# A nanobody against the Actibacterium mucosum RraB domain protein

The surface covered by this nanobody ran across the exposed strands of a β-sheet, a neighbouring helix with aromatic side chains, and an acidic loop. It belonged to the regulator of ribonuclease activity B domain-containing protein of Actibacterium mucosum. All structures and binding effects here were computed, and none was measured.

Target sequence: MTATSKIDPRLVDENRAFLSEFAGKGVDISAIEQMRFLCDFSTHSNAEAFVKEAGELATKAGVSPISVEIDEDDCDLPFLSINTFGMSADAEKISELEAGLTAISQKFDQGRVSWEFADPANPIQQSGET

Starting nanobody: QVQLVESGGGLVQAGGSLRLSCAASGFRSYLDDDGWYRQAPGKEREFVAAILGLNGYTYYADSVKGRFTISRDNAKNTVYLQMNSLKPEDTAVYYCAVGNGVRFKDPGYVKYWGQGTQVTVSS

Predicted starting complex, target first:
């Protein structure tokens, strides 16, 4: 057993490929300090249960500081982001958080977790519905 | 209720160009990202292109890189797909889609689909 048996190596490879593609477009991967993990939920109760466990996961993974933003789409369904500040865009760390958050979401809901990063010139903002 | 309306499809000869538009109505979260899928007869829907809402970065299926360009006009709440150097293999129904982040390439992460617009590329 190794650390890779806890994280699907295909997930790590996919995330590395995304980072490489963005680097090929001129993104300075080493300058990225803000990651965003995105989750959808079918009820507010499920989103609240998720937030508690997600905060514990982020703390154990040494990701700090974070903020959690919860909003609703036009169908009144909750979605949230976990915004990390000072987290490097590293494929293995991204995959660790993505897989961990997915496992938490699967306990309560759909298990649909995704990620993106903020351009350092346009940092992640708090809610601003348009 | 978010509604996505595609336009700009049609018949074009190989080597030609088309520009697809997708107008969104209703409220959607600023956390959402936009993209395009397509489905040729007898095939599964396949990812074409996505644009991330927060940073504007784009990514594409290998089959369309260098030929297709996705863009967004936030003031008009409209997403575009500029399709150049079209080939008969690009013939498909093109769907506007809303999803999240890099996982947009997985159709299970698409939250909303448009009704589709037909693109036909003749030889």
């Amino acid at each position: 057993m190794t650390a890779t048996s806890k994280i699907d190596p295909r997930l790590v490879d996919e995330n590395r490929a995304f980072l490489s593609e963005f680097a090929g477009k001129g993104v300075d991967i080493s300058a990225i300090e803000q990651m965003r993990f995105l989750c959808d939920f079918s009820t507010h109760s499920n989103a609240e249960a998720f937030v508690k466990e997600a905060g514990e996961l982020a703390t154990k993974a040494g990701v700090s500081p974070i903020s959690v933003e919860i909003d609703e789409d036009d169908c009144d369904l909750p979605f949230l982001s976990i915004n990390t500040f000072g987290m490097s865009a590293d494929a293995e760390k991204i995959s660790e958080l993505e897989a961990g958050l997915t496992a938490i979401s699967q306990k309560f809901d759909q298990g649909r977790v995704s990620w993106e990063f903020a351009d350092p010139a346009n940092p992640i903002q708090q809610s601003g519905e348009t | 209720q978010v509604q996505l309306v595609e336009s700009g499809g049609g018949l074009v000869q190989a080597g030609g160009s088309l520009r697809l538009s997708c107008a969104a109505s209703g409220f959607r979260s600023y956390l959402d990202d936009d993209g395009w899928y397509r489905q040729a007869p007898g095939k599964e829907r396949e990812f074409v292109a996505a644009i991330l809402g927060l940073n504007g970065y784009t990514y594409y299926a290998d089959s369309v890189k260098g030929r297709f360009t996705i863009s967004r006009d936030n003031a008009k709440n409209t997403v575009y797909l500029q399709m150049n150097s079209l080939k008969p293999e690009d013939t498909a129904v093109y769907y506007c889609a809303v999803g999240n982040g890099v996982r947009f390439k997985d159709p299970g992460y698409v939250k909303y689909w448009g009704q589709g617009t037909q693109v036909t590329v003749s030889s």

Numbering is sequential along each chain, with no antibody scheme applied. Substituted residues are always the nanobody's, and their contact partners the target's. Each mutant was built on and compared with the reference, meaning the best design up to that point.

## The sheet and the helix beside it

The Asp33→Arg, Gly101→Ala mutant was predicted to bind less strongly than the starting design. Arg33 removed a like-charge pairing with the target's Glu116, and Ala101 packed against Ser114 and Trp115, which glycine had only grazed. However, the nanobody's Val102 and Arg103 lost their backbone hydrogen bonds to Ser114, so even a methyl group may have crowded CDR3 against this strand.

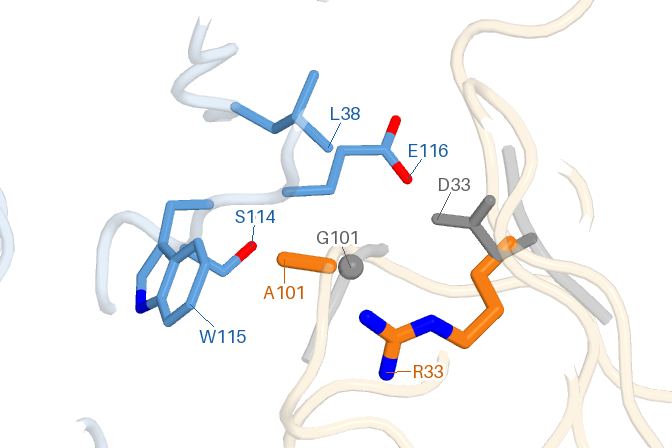
Gly101→Ala and Asp33→Arg near target Leu38, Ser114, Trp115 and Glu116, with old side chains gray, new ones orange and target residues blue. In every panel, a dashed line is a polar contact in that particular model; only those that persist from model to model count as bonds in the text.

With Thr58→Lys and Lys111→Gly, much of the predicted affinity was lost. Thr58 had hydrogen-bonded to the target's Lys25 through its backbone, and Lys111 had formed a salt bridge with Asp40. The mutant could not be placed reliably, but removing a positive charge beside an acidic patch was a plausible cause.

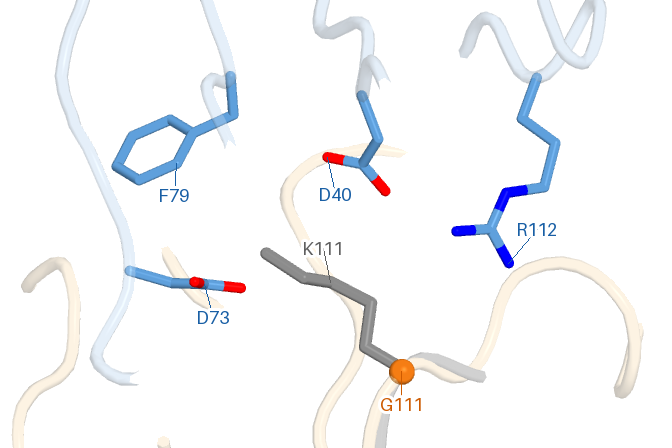
Lys111→Gly, overlaid on the earlier pose, with target Asp40, Asp73, Phe79 and Arg112.

After Tyr30→Gly and Leu52→Arg, the modelled interface was far less stable. Tyr30 had hydrogen-bonded to Glu69, while Leu52 had lightly touched Phe22 and Glu116. No convincing pose emerged, though a long, charged arginine may have fitted poorly beside the target's aromatic residues.

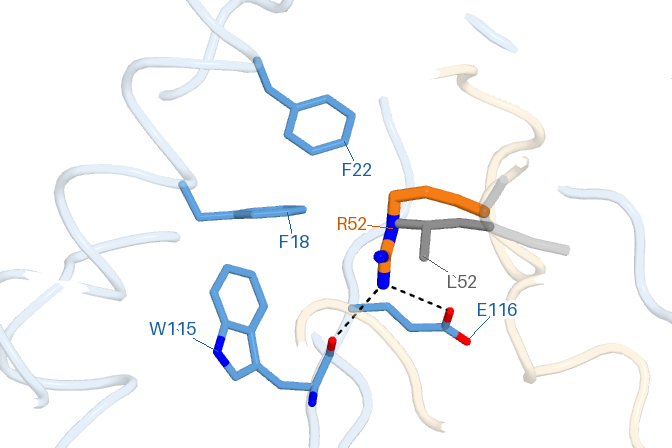
Leu52→Arg with target Phe18, Phe22, Trp115 and Glu116.

Adding Gly101→Tyr and Lys105→Asn was expected to make binding much weaker. Lys105 had rested on the target's Phe18, and the tyrosine put a ring where glycine had lain close to the sheet. Crowding seemed likely, although the pose was too uncertain to show it.

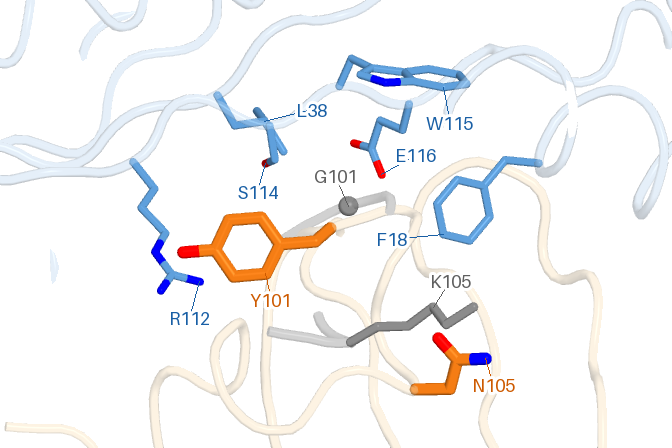
Gly101→Tyr and Lys105→Asn with target Phe18, Leu38, Arg112 and Ser114 to Glu116.

Judged against the reference, Tyr57→Asp with Tyr109→Phe sharply diminished predicted binding, and left no dependable pose. Tyr57 had covered the target's Phe22, Val27 and Phe117, a hydrophobic patch ill suited to a carboxylate. Tyr109 had hydrogen-bonded to the backbone of Val113, which a phenylalanine side chain cannot do. Either change could have been responsible.

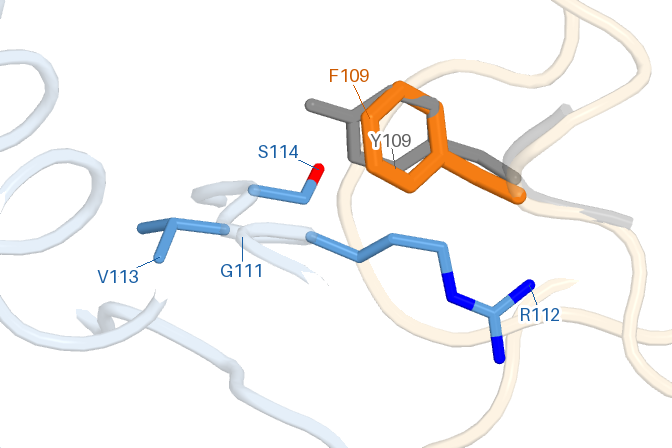
Tyr109→Phe, overlaid on the earlier pose, with target Gly111 to Ser114.

## Around Phe79 and Phe22

The Tyr30→Ser, Asn100→Lys mutant was predicted to bind more strongly, and became the reference. Ser30 gave up the hydrogen bond to Glu69 and only brushed Arg36. Lys100 lost asparagine's hydrogen bond to Asp40, but kept the contacts with Leu38 and Ser114 and reached Phe79. Its long aliphatic stem probably suited that hydrophobic surface, though the pairing left the credit uncertain.

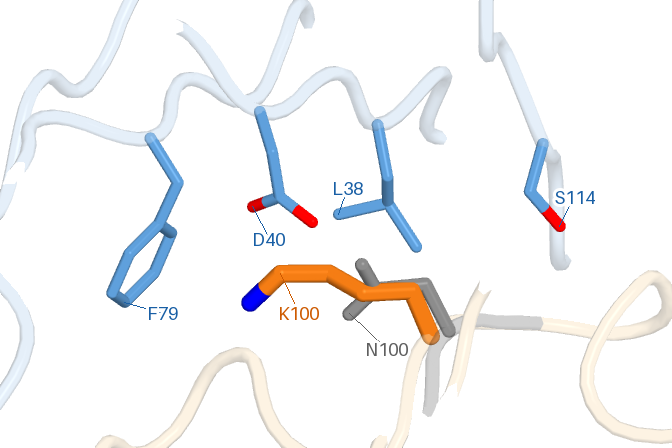
Asn100→Lys with target Leu38, Asp40, Phe79 and Ser114.

As a result of Tyr57→Phe and Tyr59→Gly, predicted affinity was neither clearly gained nor lost, and the reference stayed. Phe57 still packed on Phe22 and Val27, with Lys25 replacing Phe117. Gly59 lost the tyrosine's contact with Phe18, and the nanobody's Lys65 lost its salt bridge to Glu21. Neither tyrosine's hydroxyl appeared essential.

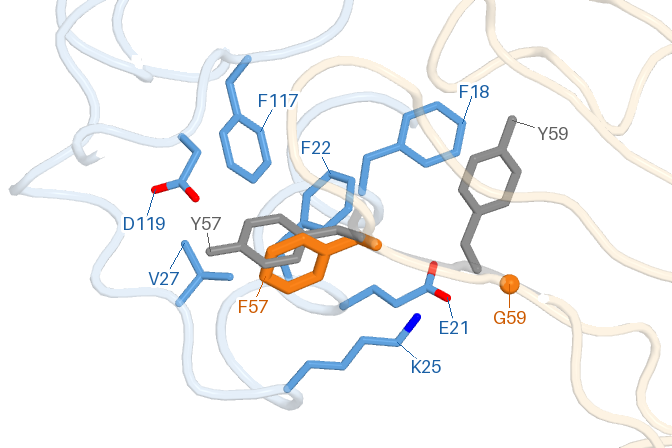
Tyr57→Phe and Tyr59→Gly with target Phe18, Glu21, Phe22, Lys25, Val27, Phe117 and Asp119.

## The CDR1 and CDR2 edges of the site

The interface after Asp32→Lys and Gly108→Glu was predicted to be more stable, and both joined Ser30 and Lys100 in the reference. Neither new side chain held a steady contact, and Gly108 had only grazed Arg112, so direct contacts did not explain the gain. Elsewhere, the nanobody's Arg28 engaged Asp71 and Asp73 and its Arg103 packed on Phe18, while some backbone hydrogen bonds to Ser114 disappeared. A more positive CDR1 may have settled better against the acidic loop.

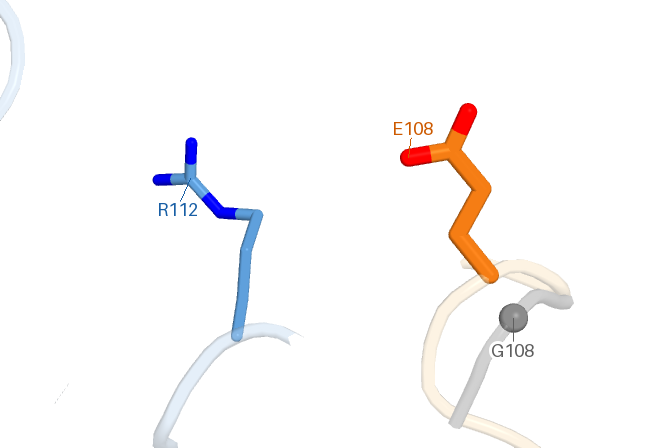
Gly108→Glu with target Arg112.

Introducing Tyr57→Gly and Tyr112→Pro was expected to weaken binding. Position 112 barely reached the target's Leu77 before or after. Gly57, however, abandoned Phe22, Val27 and Phe117, and the nanobody's Asn55 lost its hydrogen bond to the Phe117 backbone. Uncovering that hydrophobic patch was the likelier cost.

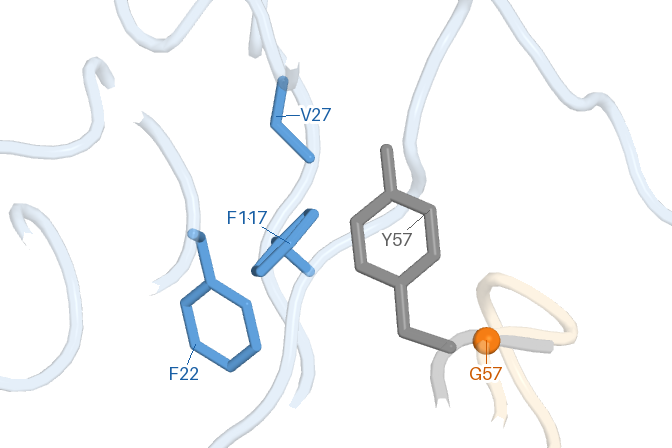
Tyr57→Gly with target Phe22, Val27 and Phe117.

Relative to the reference, Leu31→Asn with Asp33→Ala conferred no real change in predicted binding and was not kept. Asn31 exchanged a glancing contact with Arg36 for a hydrogen bond to Ser81, and Ala33 removed the negative charge near Glu116. Both looked favourable, so the contacts left the flat result unexplained.

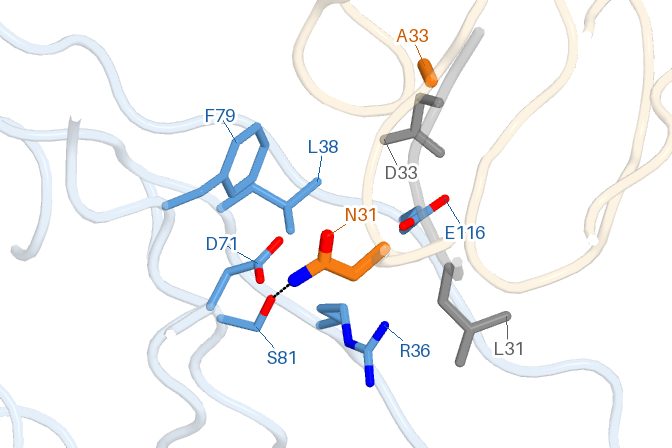
Leu31→Asn and Asp33→Ala with target Arg36, Leu38, Asp71, Phe79, Ser81 and Glu116.

The Leu54→Arg, Lys100→Thr mutant was computed to bind less strongly. Leu54 had packed against Arg36, Glu116, Phe117, Ala118 and Ile124. Arg54 gave up most of that, gaining a salt bridge to Glu69 but sitting near the like-charged Arg36. Thr100 still touched Leu38 and Phe79, but lacked the salt bridge to Asp40 and hydrogen bond to the Arg112 backbone that Lys100 made in this reference. Both losses probably mattered.

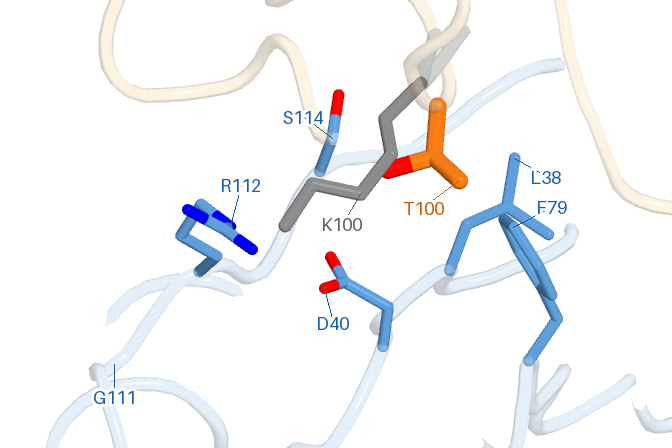
Lys100→Thr with target Leu38, Asp40, Phe79, Gly111, Arg112 and Ser114.

## CDR3 from Asp40 to Glu116

With Gly101→His and Lys111→Trp, predicted affinity fell steeply. His101 pressed on Ser114, and the nanobody's adjacent Lys100 lost its backbone hydrogen bond to that residue, again suggesting crowding. Trp111 kept the contact with Phe79 but offered Asp40 no countercharge.

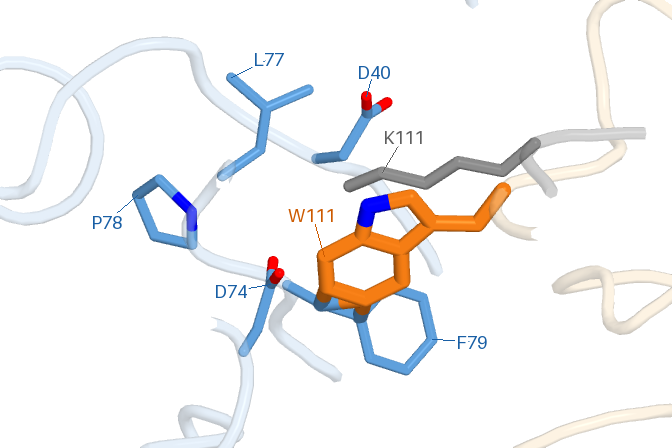
Lys111→Trp with target Asp40, Asp74, Leu77, Pro78 and Phe79.

After Gly53→Arg and Tyr109→Ala, the modelled interface was much less stable. Arg53, like the glycine, scarcely touched Glu116. Ala109 lost the tyrosine's hydrogen bond to Arg112 and its packing on Arg112 and Ser114. That was the most visible damage, though arginine could also have strained CDR2.

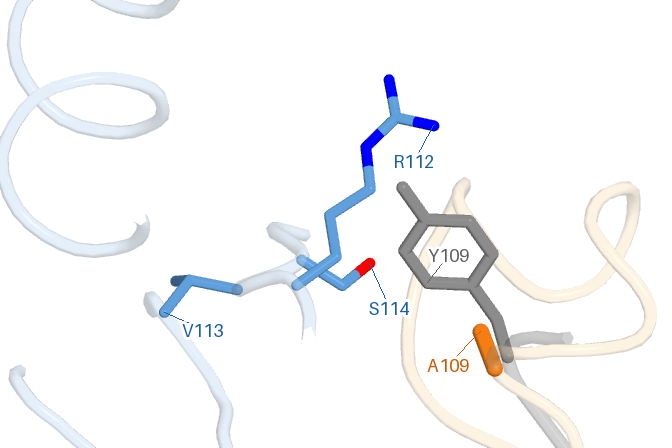
Tyr109→Ala with target Arg112, Val113 and Ser114.

Adding Tyr109→Arg and Lys111→Gln was predicted to make binding far weaker. Arg109 still packed on the target's Arg112 and hydrogen-bonded to its backbone, but brought like charges together. Gln111 stayed on Phe79 and lost the salt bridge to Asp40. The electrostatic match apparently suffered at both positions.

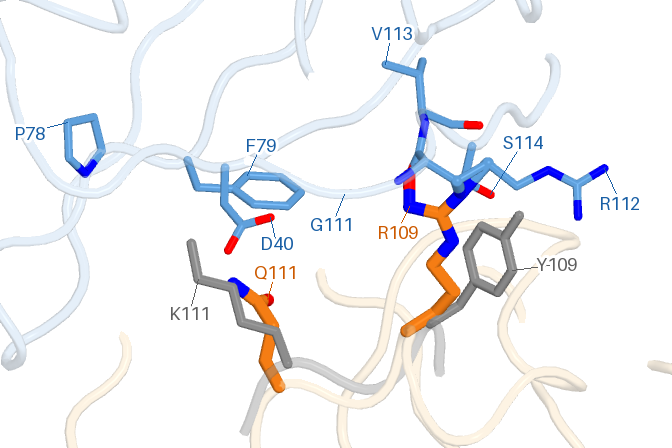
Lys111→Gln and Tyr109→Arg with target Asp40, Pro78, Phe79 and Gly111 to Ser114.

Compared with the reference, Asp33→Met with Gly101→Arg greatly diminished predicted binding. Met33 made no lasting contact, while Arg101 packed on Leu38 and formed a salt bridge with Glu116. Yet the nanobody's Lys100 came off Leu38, and its Leu54 off Phe117 and Ala118. The new ion pair seemed to come at the price of displacing established contacts.

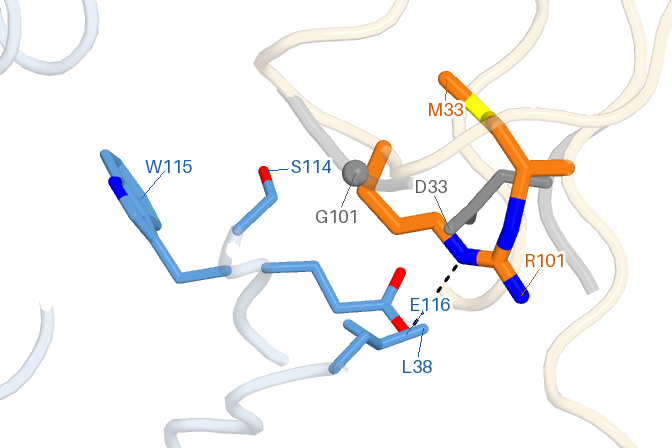
Gly101→Arg and Asp33→Met with target Leu38, Ser114, Trp115 and Glu116.

## The helical face and the flanking loops

The Arg103→Lys, Lys111→Arg mutant was predicted to bind about as strongly as the reference, which was retained. Lys103 preserved the salt bridges to Glu14 and Glu98 and the packing on Phe18, but lost Asn15 and Ser114. Arg111 stayed on Phe79 without bridging to Asp40. This suggested that positive charge at 111 mattered more than that particular salt bridge.

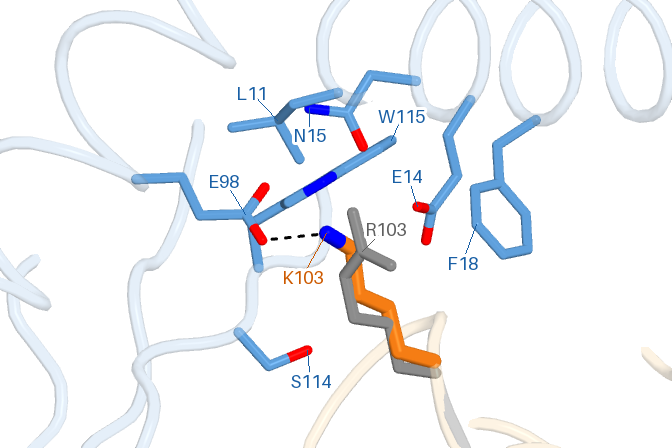
Arg103→Lys with target Leu11, Glu14, Asn15, Phe18, Glu98, Ser114 and Trp115.

Following Arg28→Met and Tyr57→Leu, predicted affinity was essentially unchanged, and neither was carried forward. Leu57 covered Phe22, Val27 and Phe117 as tyrosine had, so a ring appeared unnecessary. Met28 still packed on Asp73 but lost the salt bridge to it and the backbone hydrogen bond to Asp71. A new salt bridge from the nanobody's Lys32 to Asp71 may have compensated.

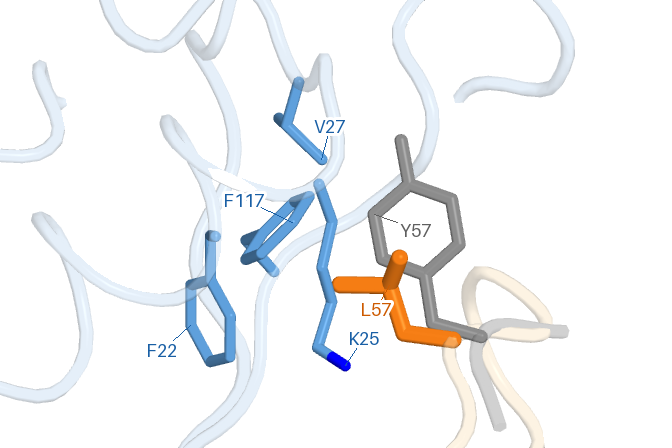
Tyr57→Leu with target Phe22, Lys25, Val27 and Phe117.

## What the target wanted from a binder

The best design carried Tyr30→Ser, Asp32→Lys, Asn100→Lys and Gly108→Glu. It was predicted to bind far better than the start, with moderate confidence in the modelled interface.

Final nanobody: QVQLVESGGGLVQAGGSLRLSCAASGFRSSLKDDGWYRQAPGKEREFVAAILGLNGYTYYADSVKGRFTISRDNAKNTVYLQMNSLKPEDTAVYYCAVGKGVRFKDPEYVKYWGQGTQVTVSS

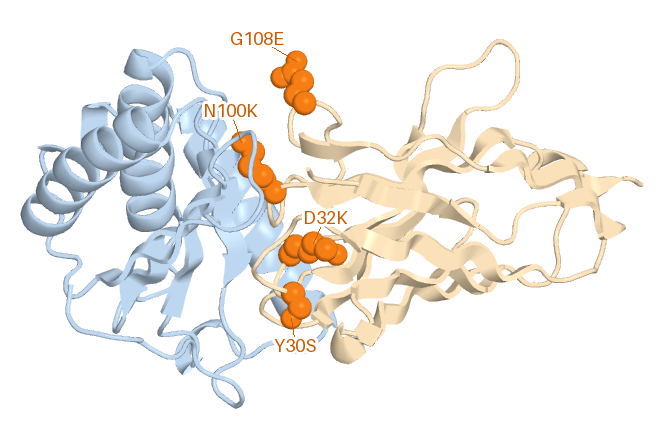
The final complex, with the target pale blue, the nanobody pale orange and side chains that differ from the start as orange spheres.

Since substitutions came in pairs, each position's preferences remained inferences. The predictions favoured a CDR3 lying close along the target's Ser114 and Trp115, with glycine at 101 and Val102, which was never varied, against Phe18 and Phe22. Around that core they favoured long, positive side chains: lysine at 100 and lysine or arginine at 111 near Asp40 and Phe79, and arginine or lysine at 103 facing Glu14 and Glu98. Tyrosine was preferred at 109, against the target's Arg112.

In CDR2, the predictions favoured leucine at 54 and a sizeable hydrophobic residue at 57, whether tyrosine, phenylalanine or leucine, over Phe22 and Val27. CDR1 was more forgiving and seemed to benefit from positive charge toward the acidic loop. They disfavoured any side chain tried at 101, a neutral residue at 111, glycine or aspartate at 57, and arginine at 52, 53, 54 or 109, even where it supplied a new salt bridge.